Designing a minibinder against a Bacillota fumarate hydratase

A tyrosine on a loop near the end of the target chain offers a binder two kinds of contact: a broad ring to lie against and a hydroxyl for hydrogen bonding. It belongs to aerobic class I fumarate hydratase from Bacillota, and the sequence used here may be just one domain of that enzyme. The binder is a 69-residue miniprotein. All structures and outcomes here are computational predictions, untested by experiment.

Target: MDYRLCVPVPQSDLAMLRAGDVVRLSGTIYTARDAAHARFAALLQNGEPLPVPKGACIYYAGPCPAAPGEVIGPCGPTTSKRMDAYTPALIDYGIRQLIGKGARAAAVNEAMRGRAVHFSATGGAGMLYASRITQCELVAFEDLGAEAVYRLTVEEFPVVVSFDLAGRDIYQRG

Starting binder: GIEPVSDDSDLDLMFYSFAESSTSNPDDFSLSPDGMHVPDSEIESWPEEDRREFRVFRRVFRRWARRRR

Structure prediction before any mutation:
Amino acid sequence: MDYRLCVPVPQSDLAMLRAGDVVRLSGTIYTARDAAHARFAALLQNGEPLPVPKGACIYYAGPCPAAPGEVIGPCGPTTSKRMDAYTPALIDYGIRQLIGKGARAAAVNEAMRGRAVHFSATGGAGMLYASRITQCELVAFEDLGAEAVYRLTVEEFPVVVSFDLAGRDIYQRG
Amino acid sequence: GIEPVSDDSDLDLMFYSFAESSTSNPDDFSLSPDGMHVPDSEIESWPEEDRREFRVFRRVFRRWARRRR
């Protein structure tokens, strides 16, 4: 199925998605990869607020620096399993949409079931994704550079549903 | 020569960019309604994770392309 969705996606709309659906996302997403996730874990351990709101969509990316006059440089996904150790706690916190690439560990899939959807973006499409980002704002962890948390405004950002709320997974056969 | 399989060019570009970035020679790559086409020798040279990702996206692309016709 081919959908246009607003992000953050309401739970009722997430429930309509099936693994293998192609979707175009418009709205707000947050970048975070390895170093930012380690900081999220420390904040959660200390009972401190995260720089992303409950219900947010996290995009596993570290954008390249923008050329002069551009909003953002190439912005392709990193491998989602690198964040596996952190992800169950973020789902408990309230993260409900994740964008990355590749399969997740069983513990992550169990944490997502009934709560969060995983979308897969395509590697090599960093320039395409950059062209769909209309605003980019630094929100946290400035010292991490490209791995800082950026709030992105996206329009028609193309991804594939890779793990749906029913637990269907494009990386698992059957 | 490679042509998009539909006039929905942003989704075609997503799949095209994925397949092109995975090959060492873009001239060996093509898209058709039946799938993404890359020589077996090229695919066999990739790490297993990349082969798995390609096979999954090739399957998604085939289903998506057929539904648009």

That tyrosine is the target's Tyr171, and it meets the binder's third helix. The binder's first helix runs past the target's Arg24, Arg132 and Thr122. Each trial edits the best design so far, called the template. Edited residues always belong to the binder, and the partners named for them belong to the target.

1. Glutamate goes in place of Asp10, a first-helix residue that forms salt bridges with Arg24 and Arg132, close to the negative Glu156. Predicted binding is reduced, and the template stays. The variant has no reliable pose. Since the charge is the same, side-chain length probably matters between these arginines.

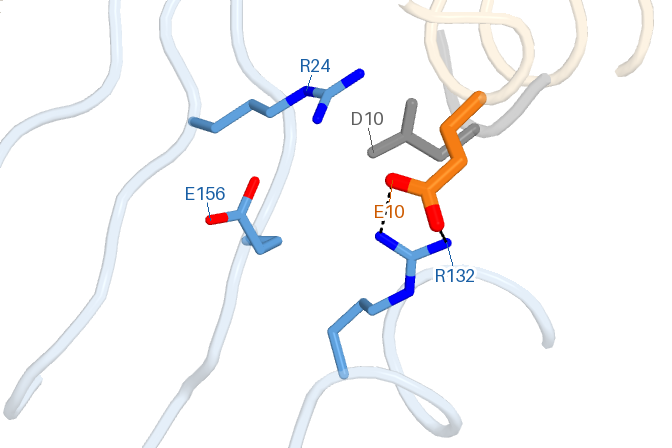
Glutamate in place of Asp10 near Arg24, Arg132 and Glu156, with the old side chain gray, the new one orange and target residues blue. In every panel, a dashed line is a polar contact in that particular model; only those that persist from model to model count as bonds in the text.

2. On the third helix, threonine in place of Glu49 changes a residue that pairs with Lys81. The edit is expected to hurt and is dropped. Placement becomes uncertain, plausibly because a short, neutral side chain cannot keep the salt bridge.

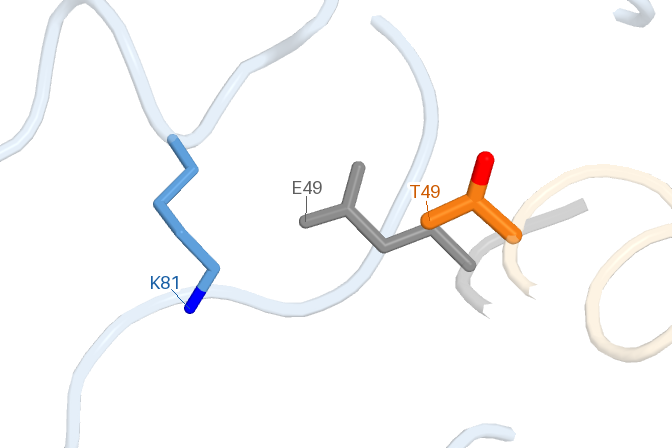
Threonine in place of Glu49, near Lys81.

3. Glu53, also on the third helix, lies against Tyr171 and hydrogen bonds to it. With arginine in its place, the binder is predicted to bind far more weakly, so glutamate stays. No convincing pose emerges. A longer side chain of opposite charge may fit poorly near the target's Lys101.

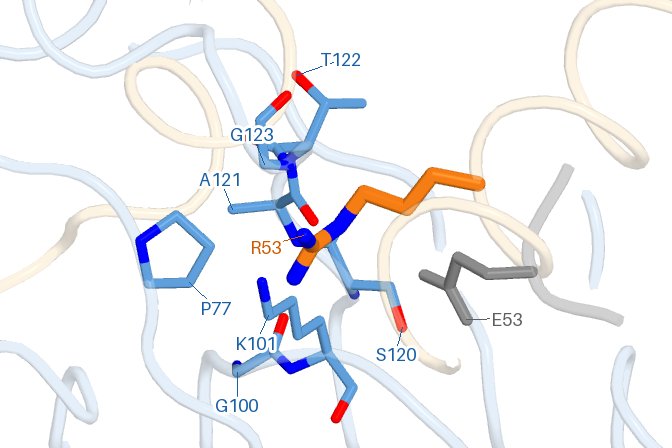
Arginine in place of Glu53, overlaid on the template's pose near Lys101, Ser120 and Thr122.

4. The third helix takes phenylalanine in place of Glu49, methionine in place of Arg59 and valine in place of Arg63. The old residues respectively pair with Lys81, hydrogen bond to the Ile170 backbone, and graze Ala19 and Gly20. The set is predicted to be strongly deleterious and is discarded. The binder's position is unresolved, and losing two polar contacts may be the cause.

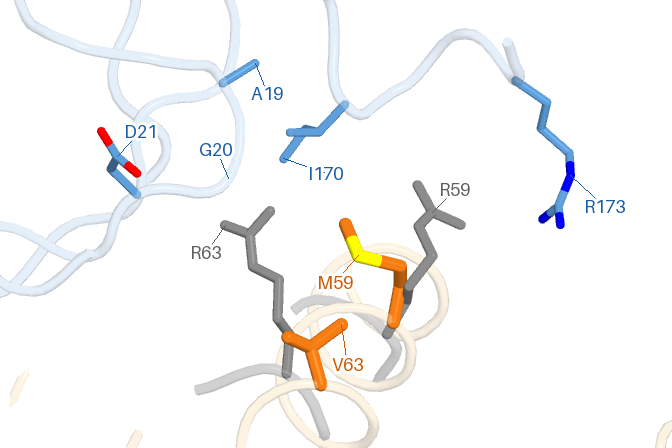
Methionine in place of Arg59 and valine in place of Arg63, overlaid on the template's pose near Gly20, Ile170 and Arg173.

5. Alanine goes in place of Phe18, which rests on Thr122 from the first helix. Leucine replaces Arg52, which brushes Tyr171, and phenylalanine replaces Glu53, that tyrosine's hydrogen-bond partner. Predicted binding is reduced, and none is kept. The pose is doubtful, perhaps because alanine covers little of Thr122 and phenylalanine cannot reproduce the hydrogen bond.

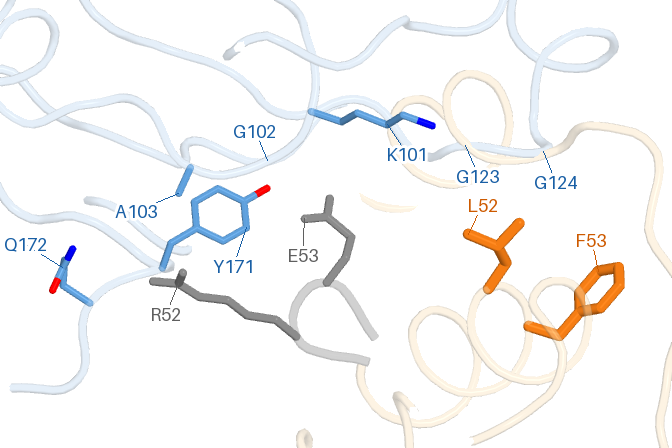
Phenylalanine in place of Glu53 and leucine in place of Arg52, overlaid on the template's pose near Lys101 and Tyr171.

6. Valine in place of Leu11 shortens a first-helix side chain that touches Val22 and Arg24. Predicted binding is improved, and this becomes the template. Val11 touches only Val22. The smaller group may keep the useful hydrophobic contact while giving Arg24 room for its salt bridges.

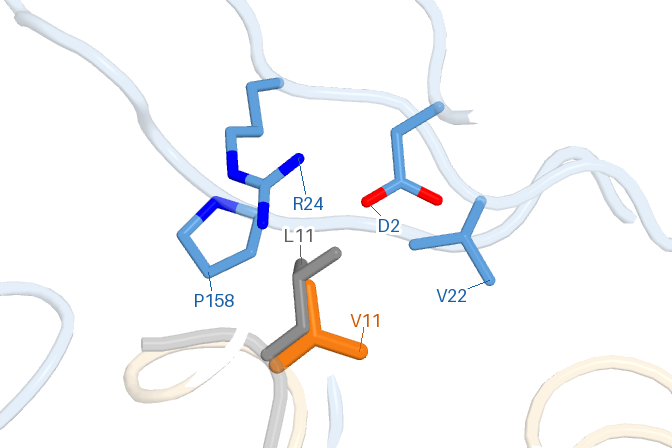
Valine in place of Leu11, near Val22 and Arg24.

7. This trial puts leucine in place of Phe18, tyrosine in place of Arg59 and lysine in place of Arg67. The originals contact Thr122, the Ile170 backbone and Met1, respectively. Together the edits are expected to hurt badly, and the template stands. Without a dependable pose, their effects cannot be separated.

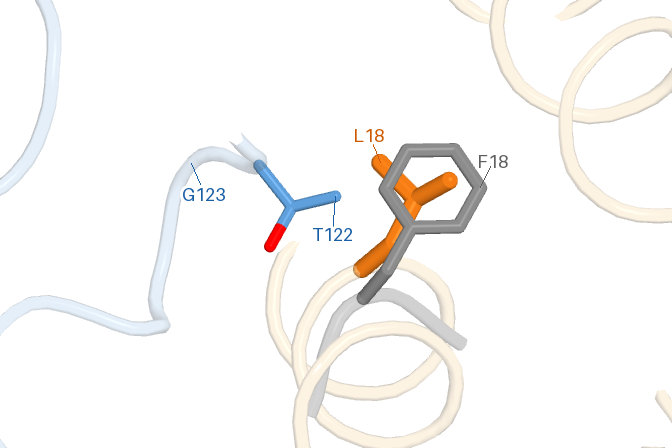
Leucine in place of Phe18, near Thr122 and Gly123.

8. The first helix receives proline in place of Met14, leucine in place of Phe15 and serine in place of Phe18. Met14 lies on Thr122 and Pro158, Phe15 on Val22, and Phe18 on Thr122. Predicted binding falls sharply, so the set is dropped. The binder finds no settled position. The edits shrink a hydrophobic face, and proline may also disrupt the helix.

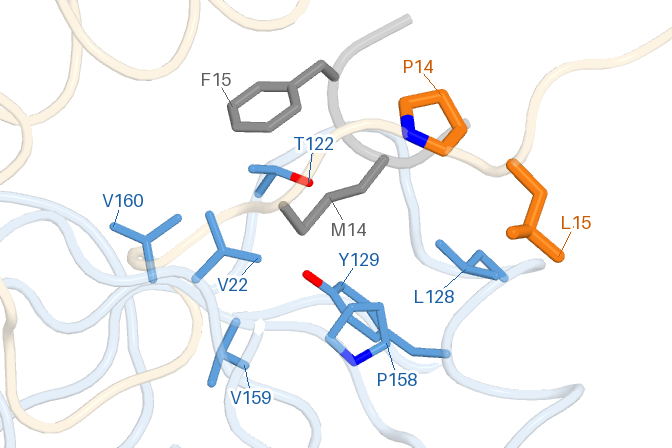
Proline in place of Met14 and leucine in place of Phe15, overlaid on the template's pose near Val22, Thr122 and Pro158.

9. Arg52 hydrogen bonds to the Tyr171 backbone, Phe57 covers Ser120, Thr122 and Val160, and Arg63 sits near the like-charged Arg173. They become tyrosine, asparagine and leucine, respectively. The variant is predicted to bind much more weakly and is set aside. Its pose is unreliable. Losing the broad Phe57 ring is a likely contributor, though that edit is not tested alone.

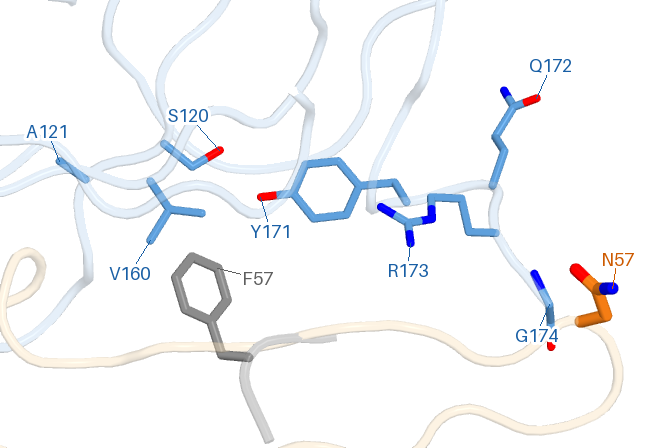
Asparagine in place of Phe57, overlaid on the template's pose near Ser120, Val160 and Tyr171.

10. Tyrosine goes in place of Met14, Ser21 and Glu53. Met14 touches Thr122 and Pro158, while Ser21 hydrogen bonds to the Gly123 backbone and Glu53 to Tyr171. The combination is predicted to be highly deleterious and is not kept. No clear docking arrangement appears, possibly because the rings crowd the interface.

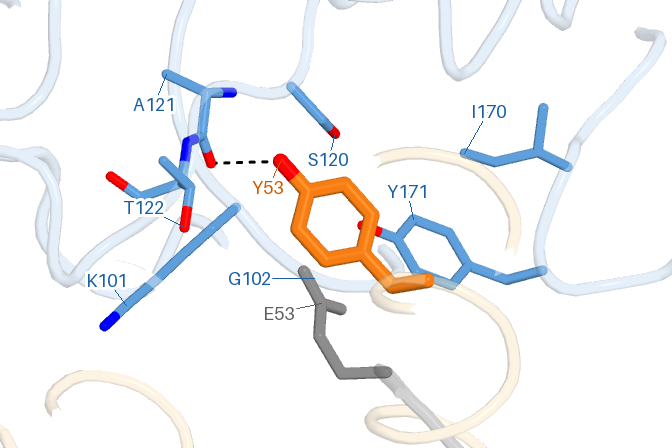
Tyrosine in place of Glu53, near Lys101, Thr122 and Tyr171.

11. Glycine in place of Asp10 removes the side chain bridging Arg24 and Arg132. Predicted binding is greatly reduced, and aspartate stays. The pose is uncertain. Glycine can make neither salt bridge and may also loosen the helix.

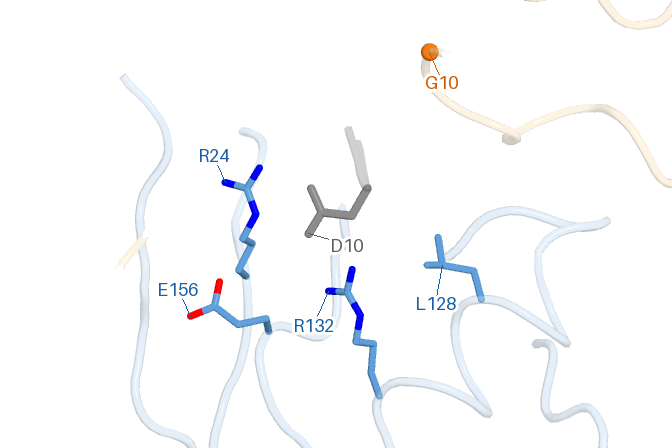
Glycine in place of Asp10, overlaid on the template's pose near Arg24, Arg132 and Glu156.

12. Phenylalanine goes in place of Asp7, serine in place of Asp8 and threonine in place of Val11. The aspartates sit in the loop before the first helix. Asp7 pairs with Arg4 and hydrogen bonds to Arg24 through its backbone, Asp8 pairs with Arg24, and Val11 touches Val22. The edits are expected to hurt greatly and are discarded. The binder cannot be placed with confidence, perhaps because it loses two acids facing arginines.

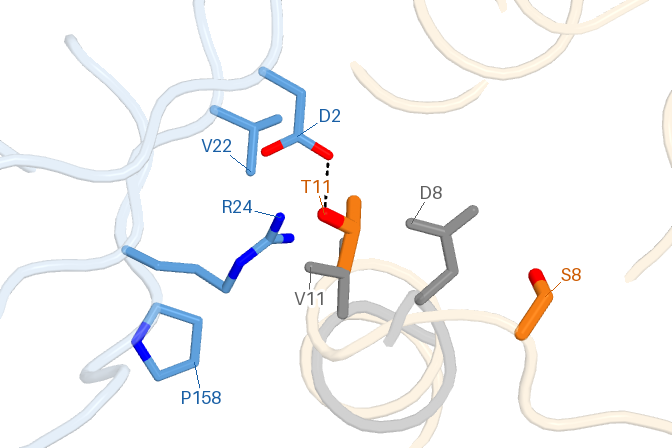
Threonine in place of Val11 and serine in place of Asp8, near Asp2, Val22 and Arg24.

13. Glutamate replaces Asp8, which pairs with Arg24 close to Asp2. Tyrosine replaces Ser17, on Ala125, and histidine replaces Glu53, on Tyr171. Much weaker binding is predicted, leaving the template as it is. There is no trustworthy pose to examine, but tyrosine may be too bulky for the serine's spot.

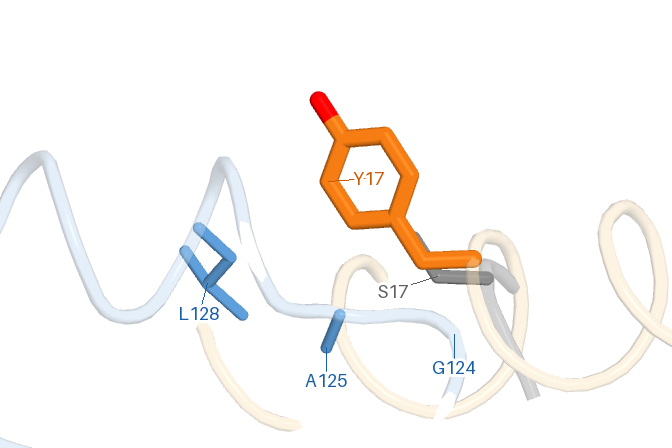
Tyrosine in place of Ser17, near Gly124, Ala125 and Leu128.

14. The edits are glutamate in place of Asp7, glutamine in place of Phe18 and isoleucine in place of Arg63. Asp7 contacts Arg4 and Arg24, Phe18 rests on Thr122, and Arg63 lies near Arg173. Predicted binding drops steeply, and none carries forward. The pose is unresolved. Polar glutamine may be a poor cover for Thr122, though the edits cannot be separated.

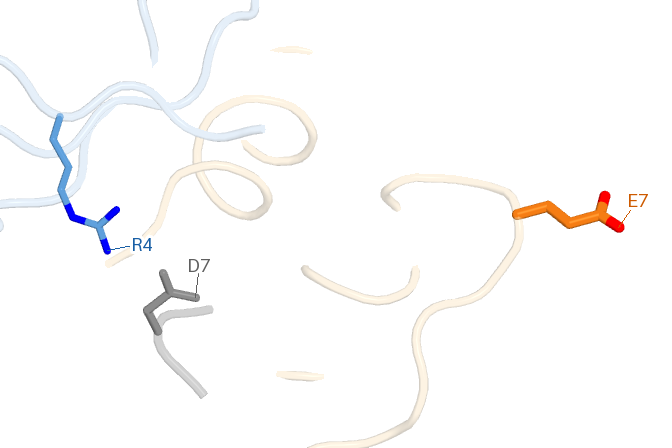
Glutamate in place of Asp7, overlaid on the template's pose near Arg4.

15. Methionine in place of Phe18 puts a flexible chain where a ring meets Thr122. The edit is predicted to be deleterious, so phenylalanine stays. Met18 still touches Thr122. The binder's Met14 gains Val159 and its Ser17 gains Thr122 and Gly124, while its Ser21 loses the hydrogen bond to Gly123. These mixed changes do not clearly explain the result.

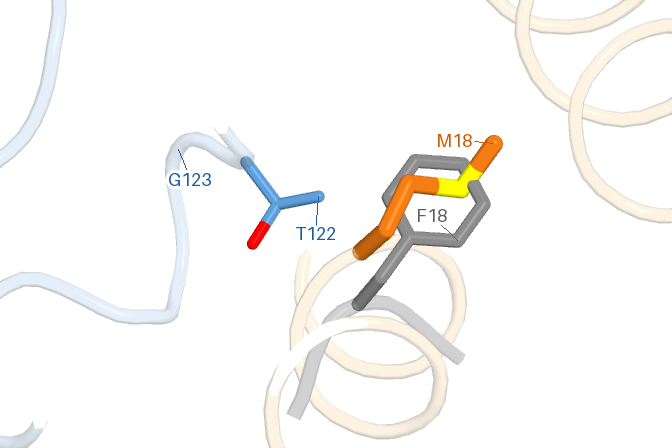
Methionine in place of Phe18, near Thr122 and Gly123.

16. Glutamate goes in place of both Asp7 and Ser21, and alanine in place of Val56. Asp7 contacts Arg4 and Arg24, Ser21 hydrogen bonds to the Gly123 backbone, and Val56 lies on Ile170 and Tyr171. The variant is predicted to bind more tightly and becomes the template. Glu7 has no steady partner, Glu21 rests on Gly123, and Ala56 keeps both of valine's contacts. The binder's Met14, Ser17 and Phe57 gain Val159, Gly124 and Ile170, respectively. The helices may sit more snugly, but no single edit can take the credit.

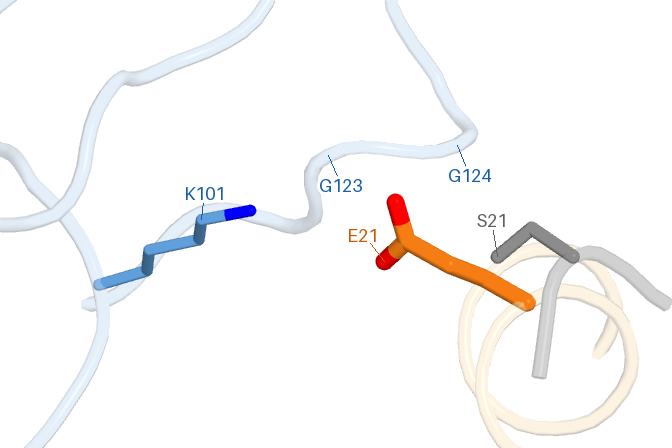
Glutamate in place of Ser21, near Lys101, Gly123 and Gly124.

17. Methionine goes in place of Phe18, valine in place of Phe29 and isoleucine in place of Arg52. Phe18 touches Thr122, Phe29 sits in a loop with no steady partner, and Arg52 lies on Tyr171. The set is expected to help, and all three edits join the template. Met18 and Ile52 keep those contacts, Val29 makes no lasting one, and the backbone of the binder's Met14 gains a hydrogen bond to Thr122. Methionine alone fared worse in trial 15, so the gain probably comes from its companions or the changed template.

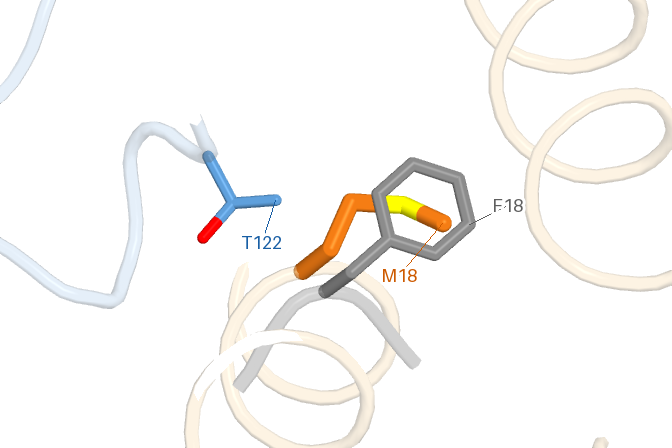
Methionine in place of Phe18, beside Thr122.

18. Proline goes in place of Asp10, which still bridges Arg24 and Arg132. Predicted binding is severely reduced, and the edit is dropped. No credible pose remains. Like glycine, proline lacks the charge these arginines appear to need.

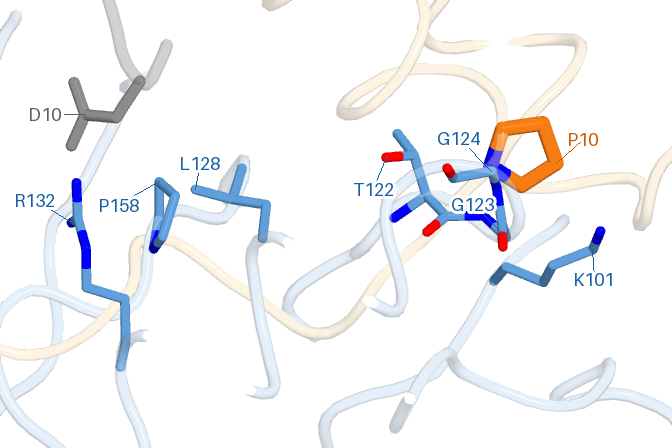
Proline in place of Asp10, overlaid on the template's pose near Leu128, Arg132 and Pro158.

The best design comes from trial 17, with a confidently modelled interface and predicted binding far better than the start. It carries Glu7, Val11, Met18, Glu21, Val29, Ile52 and Ala56.

Final binder: GIEPVSEDSDVDLMFYSMAEESTSNPDDVSLSPDGMHVPDSEIESWPEEDRIEFRAFRRVFRRWARRRR

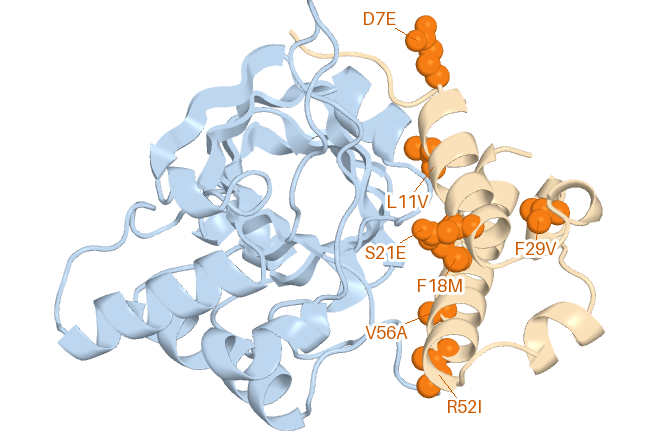
The final complex, with the target pale blue, the binder pale orange and side chains that differ from the start as orange spheres.

The predictions favor a binder with well-placed acids around a hydrophobic face. The clearest preference is for aspartate at binder position 10, between the target's Arg24 and Arg132, where even glutamate falls short. Single edits also support keeping the binder's Glu49 opposite Lys81 and its Glu53 against Tyr171. In the final model, the binder's Asp8 pairs with Arg24 and Glu21 with Lys101, while Arg59 hydrogen bonds to the Ile170 backbone.

On the first helix, the predictions favor compact valine at position 11 against the target's Val22, with Met14 and either phenylalanine or methionine at 18, depending on context, over Thr122. On the third, the best design spreads Phe57 from Thr122 to Val160 and sets Ile52 and small Ala56 against Tyr171, though these choices are never tested singly. The predictions argue against removing the acids at 10, 49 and 53 and, less directly, against proline in the first helix or bulky rings at 17, 21 and 53.